Interviewer: How does a binder grip a surface where charged side chains, which favor water, lie among greasy ones and exposed backbone? That is the problem on this ASCH domain-containing protein from Cyanophyceae.

The target is: MVASNFKKQFAPLIESGQKQQTIRAPRKNRHAIAGETIQIYTGMRTKACTKLIAPDPLCVASLKIKIDGSEVSIEGVFLNELERQRLAIADGFDSYDKLASFFEPRMPFEGVLIAWGEWGPYWTAF

The starting nanobody, numbered sequentially along its chain, is: QVQLQESGGGLVQAGGSLRLSCAASGSTISDFIVGWYRQAPGKQRELVAVIYKEDGVDADSVKGRFTISRDNAKNTVYLQMDSLRPEDTAVYYCNAFELGPKPKDYWGQGTQVTVSS

Predicted starting complex, target first:
Amino acid sequence: MVASNFKKQFAPLIESGQKQQTIRAPRKNRHAIAGETIQIYTGMRTKACTKLIAPDPLCVASLKIKIDGSEVSIEGVFLNELERQRLAIADGFDSYDKLASFFEPRMPFEGVLIAWGEWGPYWTAF
Amino acid sequence: QVQLQESGGGLVQAGGSLRLSCAASGSTISDFIVGWYRQAPGKQRELVAVIYKEDGVDADSVKGRFTISRDNAKNTVYLQMDSLRPEDTAVYYCNAFELGPKPKDYWGQGTQVTVSS
Repeated sequence: MVASNFKKQFAPLIESGQKQQTIRAPRKNRHAIAGETIQIYTGMRTKACTKLIAPDPLCVASLKIKIDGSEVSIEGVFLNELERQRLAIADGFDSYDKLASFFEPRMPFEGVLIAWGEWGPYWTAF
Repeated sequence: QVQLQESGGGLVQAGGSLRLSCAASGSTISDFIVGWYRQAPGKQRELVAVIYKEDGVDADSVKGRFTISRDNAKNTVYLQMDSLRPEDTAVYYCNAFELGPKPKDYWGQGTQVTVSS
């Protein structure tokens, strides 16, 4: 069981189910993998701590992601411009430019895309 | 239950313009990801533009020539197509994607665009 904390700006999107994924940097303790439950909070370890989803959802995907400027790859597969837009919107941003600005201080970024619920690859070509 | 109806297709000379409309009924689509796709004979359907809220983006294959926009009061999304070329000839489809705990796609029936040289 793995707990994840979210910035307050994402809380309404997570509660509504519009955001069913997150992009995290690597850490010493591992991130959730497919088949594990995820505890999802805002304000962890504060008086304002709130669980955003109950019951705890199941992790359905845990994928390697790399982000560097306009280059994004998931498990080694590069996304085109429209796929990057859909990825960003699924992650709770209004556009790829907004997601890129959020990650800019940590580029080149390598990490994990973690997903729950009835998540799908919103960024793939149709 | 959302129903999408495309309109505005037709025959146009190369270099001309068309504006496609995608009118939605049944529910509002203001919070959906809306896209225009096209499919030429013998080719796969390809995404040519997408809009979410006020942020529209067009594909490289049509870059600078197509502009996606929306009018939420009319529950309608538009594709302004300028500097049309014969290779733009295709059936154009509107797609509205509902984000949420059970994501869902809605598709229109398509409108034909034919660009003559």

Designer: Every structure and outcome here is a computed prediction, untested by experiment. Each mutant is compared with the incumbent, the best design so far.

Interviewer: Take Y52D/A59G, in the binder's CDR2 loop. Y52 rests on target I89 and D94, and A59 on target L82. Does the mutant gain or lose affinity?

Designer: It is predicted to lose a great deal, and no reliable pose emerges. Aspartate probably covers I89 poorly and repels D94, though glycine's flexibility could also contribute.

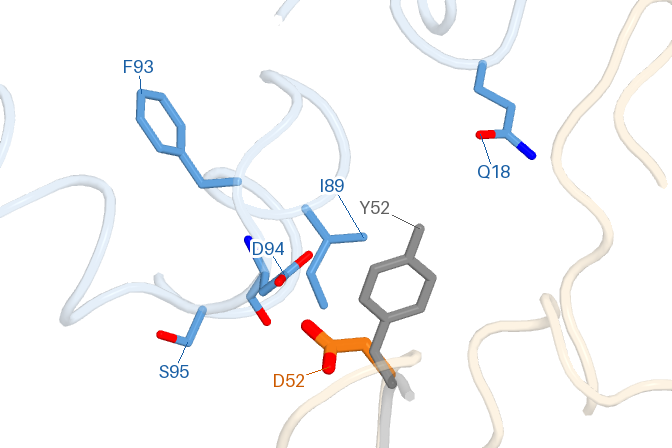
Y52D laid onto the incumbent's pose near target I89 and D94, with the old side chain gray, the new one orange and target residues blue. These views use one predicted model apiece and draw its polar contacts as dashes; some don't hold up in repeat predictions, and the text doesn't count them.

Interviewer: Binder V57, in CDR2, lies against target E81, L82 and Q85, while P101, in CDR3, meets target G17. What is the net effect of V57A/P101Y?

Designer: A large predicted loss. The docking is too uncertain to show which swap is responsible.

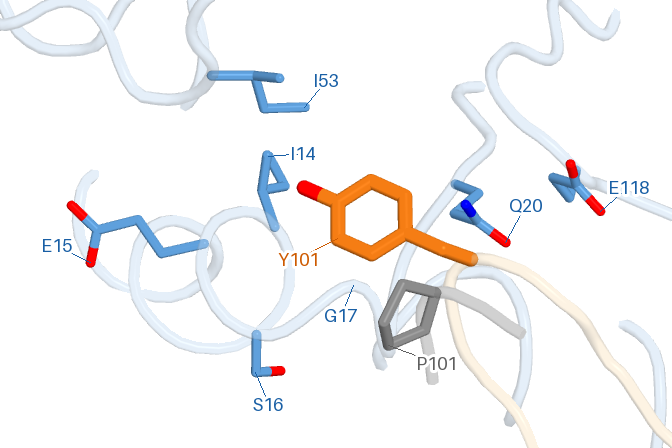
P101Y beside target E15, S16 and G17.

Interviewer: Y52H/D58G changes the binder's tyrosine over I89 and a CDR2 aspartate that grazes target E81 and L82. Better, worse or equivalent?

Designer: Far worse in the prediction, with no dependable pose. The smaller, more polar histidine may suit I89 poorly, or glycine may loosen the loop.

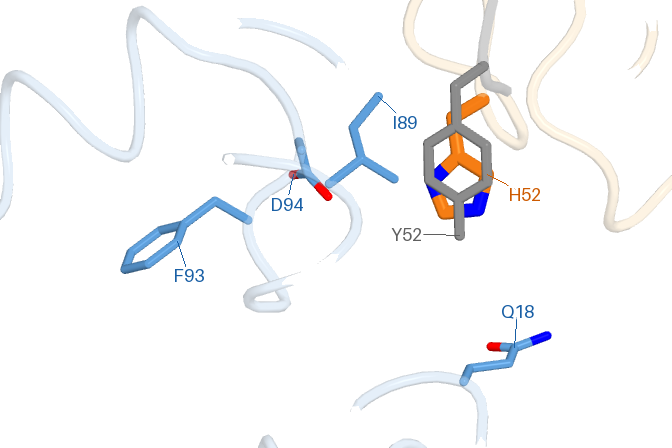
Y52H near target I89 and D94.

Interviewer: Say we engineer in K53R/V57H. Binder K53, in CDR2, forms a salt bridge with target D94, and V57 sits on the E81 helix. Gain, loss or no real change?

Designer: No real change is expected, so the incumbent stays. Arginine preserves the bridge, while histidine packs against Q85 alone. New packing by binder I33, V50 and L99, on target R86, L82 and I89 respectively, may compensate.

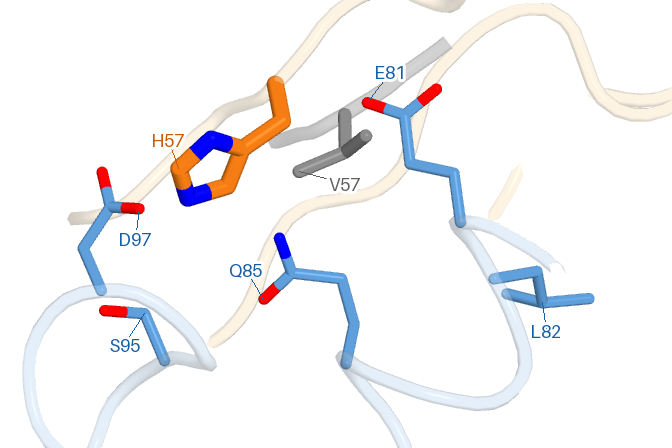
V57H beside target E81, L82 and Q85.

Interviewer: Binder V50, in CDR2, leans on target Q85, and Y52 covers I89. Would V50T/Y52V lose grip?

Designer: Yes, its modelled grip loosens sharply, leaving no trustworthy pose. Valine is greasy but probably too short to replace the ring, and threonine adds a hydroxyl that may be awkward to bury.

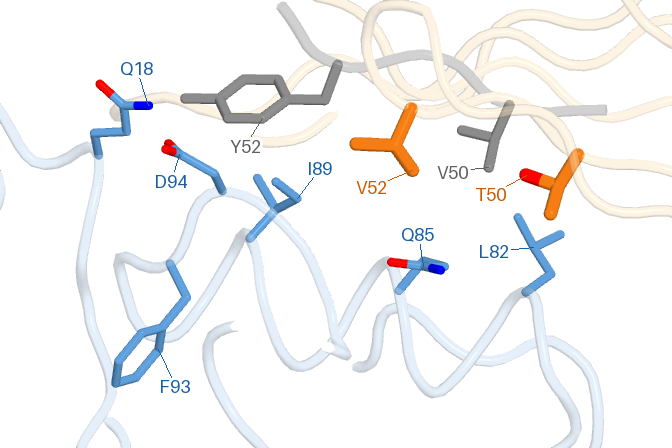
V50T/Y52V near target Q85, I89 and D94.

Interviewer: I'm deciding whether to order A59S/F97W. Binder A59 touches L82, and F97, in CDR3, touches target Y122. Does it bind better or worse?

Designer: Worse, by the prediction, and its placement is uncertain. Serine's polarity beside leucine or tryptophan's bulk could be responsible.

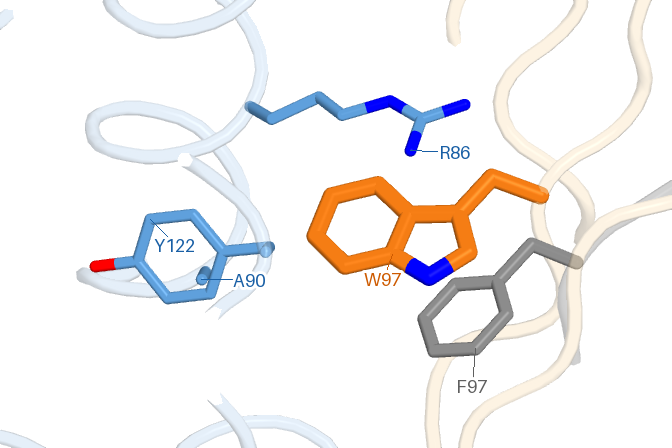
F97W near target R86, A90 and Y122.

Interviewer: In V57A/D58Y, the binder's valine against E81, L82 and Q85 shrinks, and the aspartate skimming E81 and L82 turns aromatic. Does affinity rise or fall?

Designer: Predicted affinity rises greatly, making this the incumbent. A57 still packs on E81 and Q85, and Y58 hydrogen-bonds to E81 through backbone. Binder V50 picks up L82, and binder D60 no longer sits close to the like-charged E81. Less negative charge around that glutamate plausibly helps, though the swaps can't be separated.

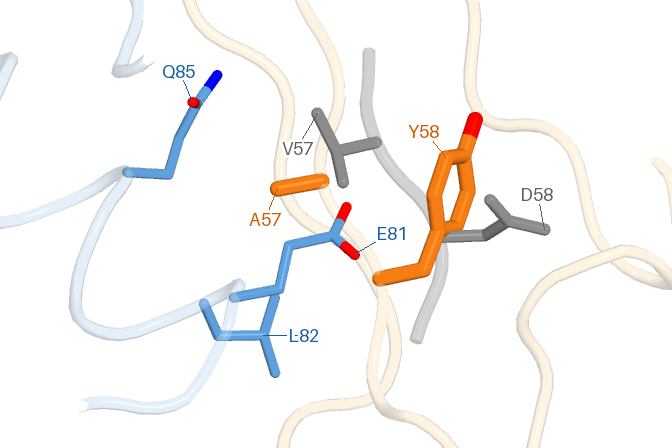
V57A/D58Y against target E81, L82 and Q85.

Interviewer: Binder D55, in CDR2, now touches target S95 near the negative D94, while P101 only brushes target S16, G17, Q20 and E118. What is the net effect of D55S/P101Y?

Designer: A predicted gain, and both swaps carry forward. S55 hydrogen-bonds to Q85. Y101 hydrogen-bonds to the backbone of target I14 and E15 and lies along E15, S16 and G17. Relieved repulsion and better coverage may both help. P101Y and V57A fared badly together earlier, so their surroundings seem to matter.

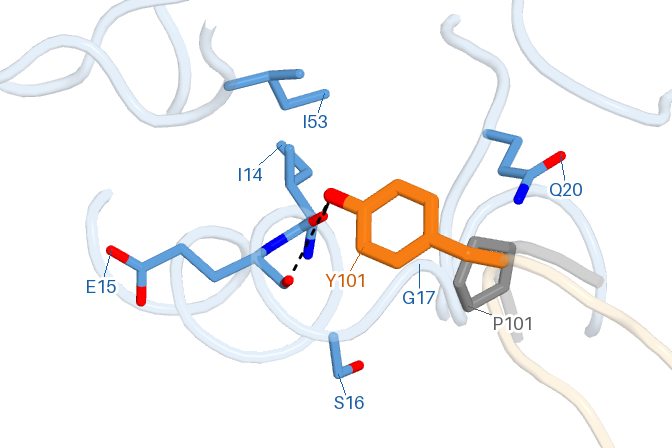
P101Y along target I14, E15, S16 and G17.

Interviewer: Evaluate Y52D/Y58N, which replaces the binder's tyrosine on I89 and D94 and the one bonded to E81. Better, worse or equivalent?

Designer: Much worse, as computed, with no convincing pose. Aspartate again stands in for the ring by D94, a likely liability, although the swap at 58 may add to it.

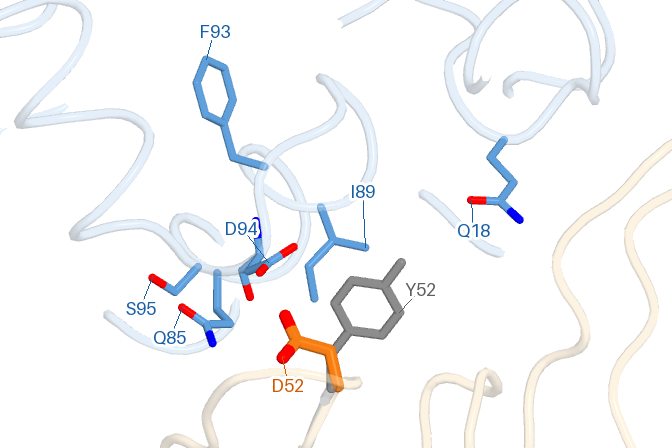
Y52D laid onto the incumbent's pose near target I89 and D94.

Interviewer: Say we introduce F97Y/Y101L. Binder F97 rests on Y122, and Y101 bonds to the I14 and E15 backbone. Gain, loss or no real change?

Designer: No real change is predicted, and neither swap is kept. Y97 stays on Y122. L101 packs on S16 and G17 and makes a backbone-to-backbone hydrogen bond with S16, which suggests tyrosine's particular bonds are replaceable.

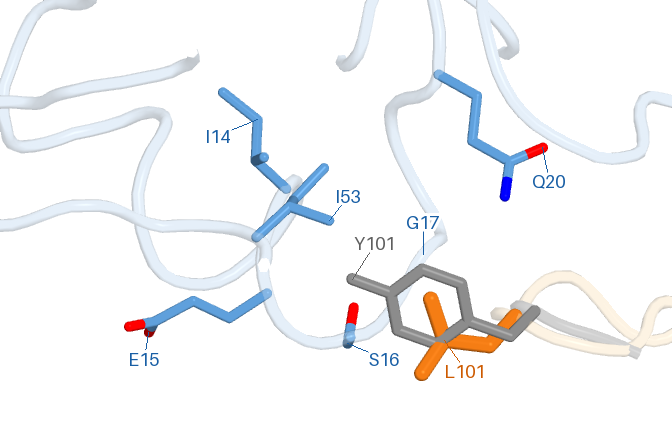
Y101L beside target S16 and G17.

Interviewer: In CDR3, binder L99 packs against target Q18, and G100 makes a backbone hydrogen bond to target Q20. Would L99V/G100E loosen the grip?

Designer: Yes, severely in the prediction, and no pose is reliable. Valine shortens the reach, and glutamate adds bulk and charge where the loop approaches the target closely. Either could disrupt the fit.

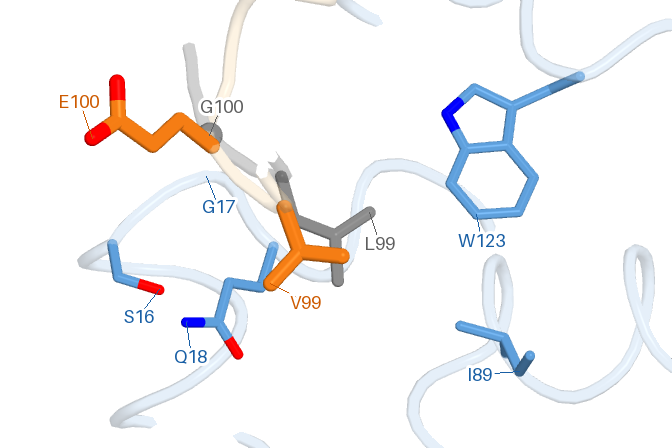
L99V/G100E laid onto the incumbent's pose near target S16, G17 and Q18.

Interviewer: Suppose I order Y58R/F97N, changing the binder's tyrosine bonded to E81 and its phenylalanine on Y122. Better or worse?

Designer: Worse; expected binding drops. R58 keeps the backbone bond to E81, but N97 finds no lasting contact. Binder K53 also loses its bridge to D94, and framework K63 leaves E81. The missing ring at 97 is a plausible cause, though it isn't tested alone.

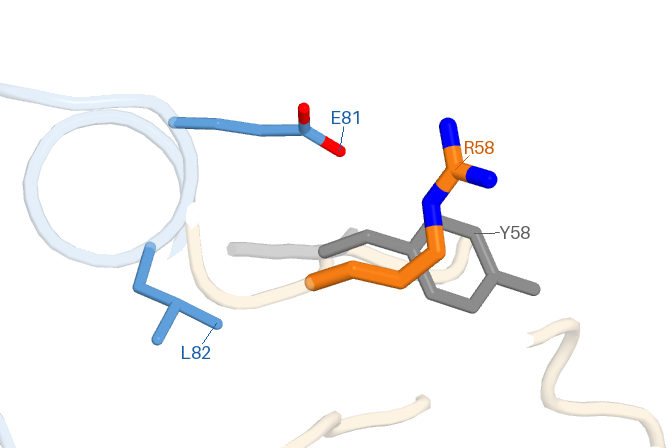
Y58R beside target E81 and L82.

Interviewer: Binder I33, in CDR1, packs against I89, and G100 bonds to Q20. Does I33L/G100Y gain or lose affinity?

Designer: It loses predicted affinity. L33 only skims R86 and I89. Y100 reaches S16, but the Q20 bond disappears, as do binder Y101's bonds to I14 and E15. A side chain at 100 may displace the loop, which also fits the glutamate result.

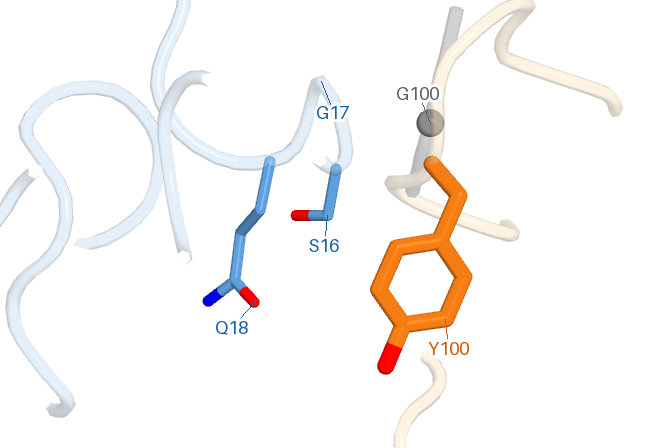
G100Y near target S16, G17 and Q18.

Interviewer: What is the net effect of Y52S/L99Y, altering the binder's ring on I89 and D94 and its leucine on Q18?

Designer: A heavy predicted loss, without a credible pose. Serine probably leaves I89 uncovered, and tyrosine may crowd the Q18 loop.

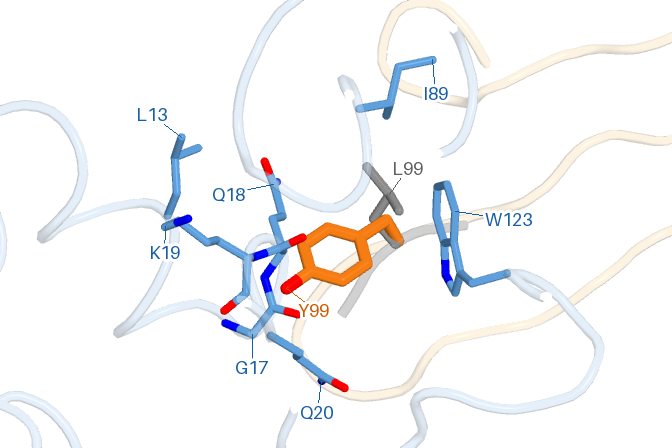
L99Y laid onto the incumbent's pose near target Q18, Q20 and I89.

Interviewer: Evaluate V50I/Y52W. Binder V50 now contacts L82, and Y52 still lies on I89 and D94. Better, worse or equivalent?

Designer: A better binder, by prediction, and the new incumbent. I50 packs against Q85, while W52 keeps I89 and D94 and extends to Q18. Binder Y101 gains Q20 but loses its E15 bond, and K53's salt bridge goes. Broader packing may outweigh those losses, though neither swap earns the credit alone.

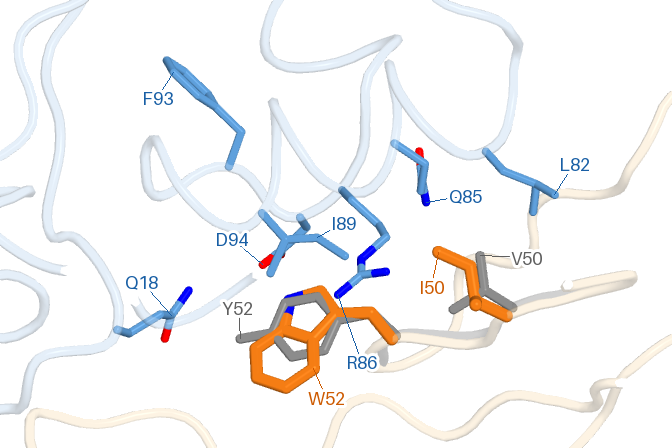
V50I/Y52W against target Q18, Q85, I89 and D94.

Interviewer: Which design comes out best overall?

Designer: That one, carrying V50I/Y52W/D55S/V57A/D58Y/P101Y. It is predicted to bind far better than the start, with a confidently modelled interface.

Its sequence is: QVQLQESGGGLVQAGGSLRLSCAASGSTISDFIVGWYRQAPGKQRELVAIIWKESGAYADSVKGRFTISRDNAKNTVYLQMDSLRPEDTAVYYCNAFELGYKPKDYWGQGTQVTVSS

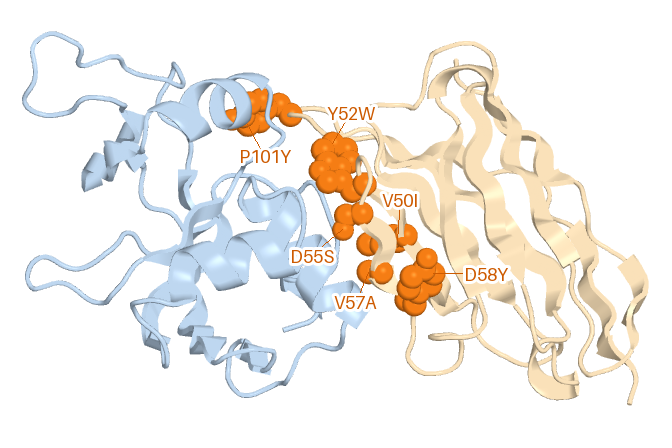
The final complex, with the target pale blue, the binder pale orange and side chains that differ from the start as orange spheres.

Interviewer: What does this target want from a binder?

Designer: The predictions favor a large aromatic at binder 52, spanning target Q18, I89 and D94. Every mutant with something smaller than tyrosine there does far worse, though each carries a second swap.

Along the target helix bearing E81, L82 and Q85, they favor hydrophobic side chains at binder 47 and 50, with a small alanine at 57. Uncharged residues replace the aspartates at 55 and 58: serine bonds to Q85, and tyrosine makes a backbone bond to E81. Binder K63 supplies E81 with a salt bridge.

Elsewhere they favor keeping binder I33, F97 and L99, which all meet target W119 in the final design, with I33 also on I89 and L99 on Q18. Tyrosine seems acceptable at 97 too. Glycine at 100 preserves the backbone bond to Q20, and tyrosine or leucine at 101 covers S16 and G17.

The changes to avoid, on these predictions, are negative charge near E81 or D94, a smaller residue at 52, a small polar one at 97 and added bulk at 100.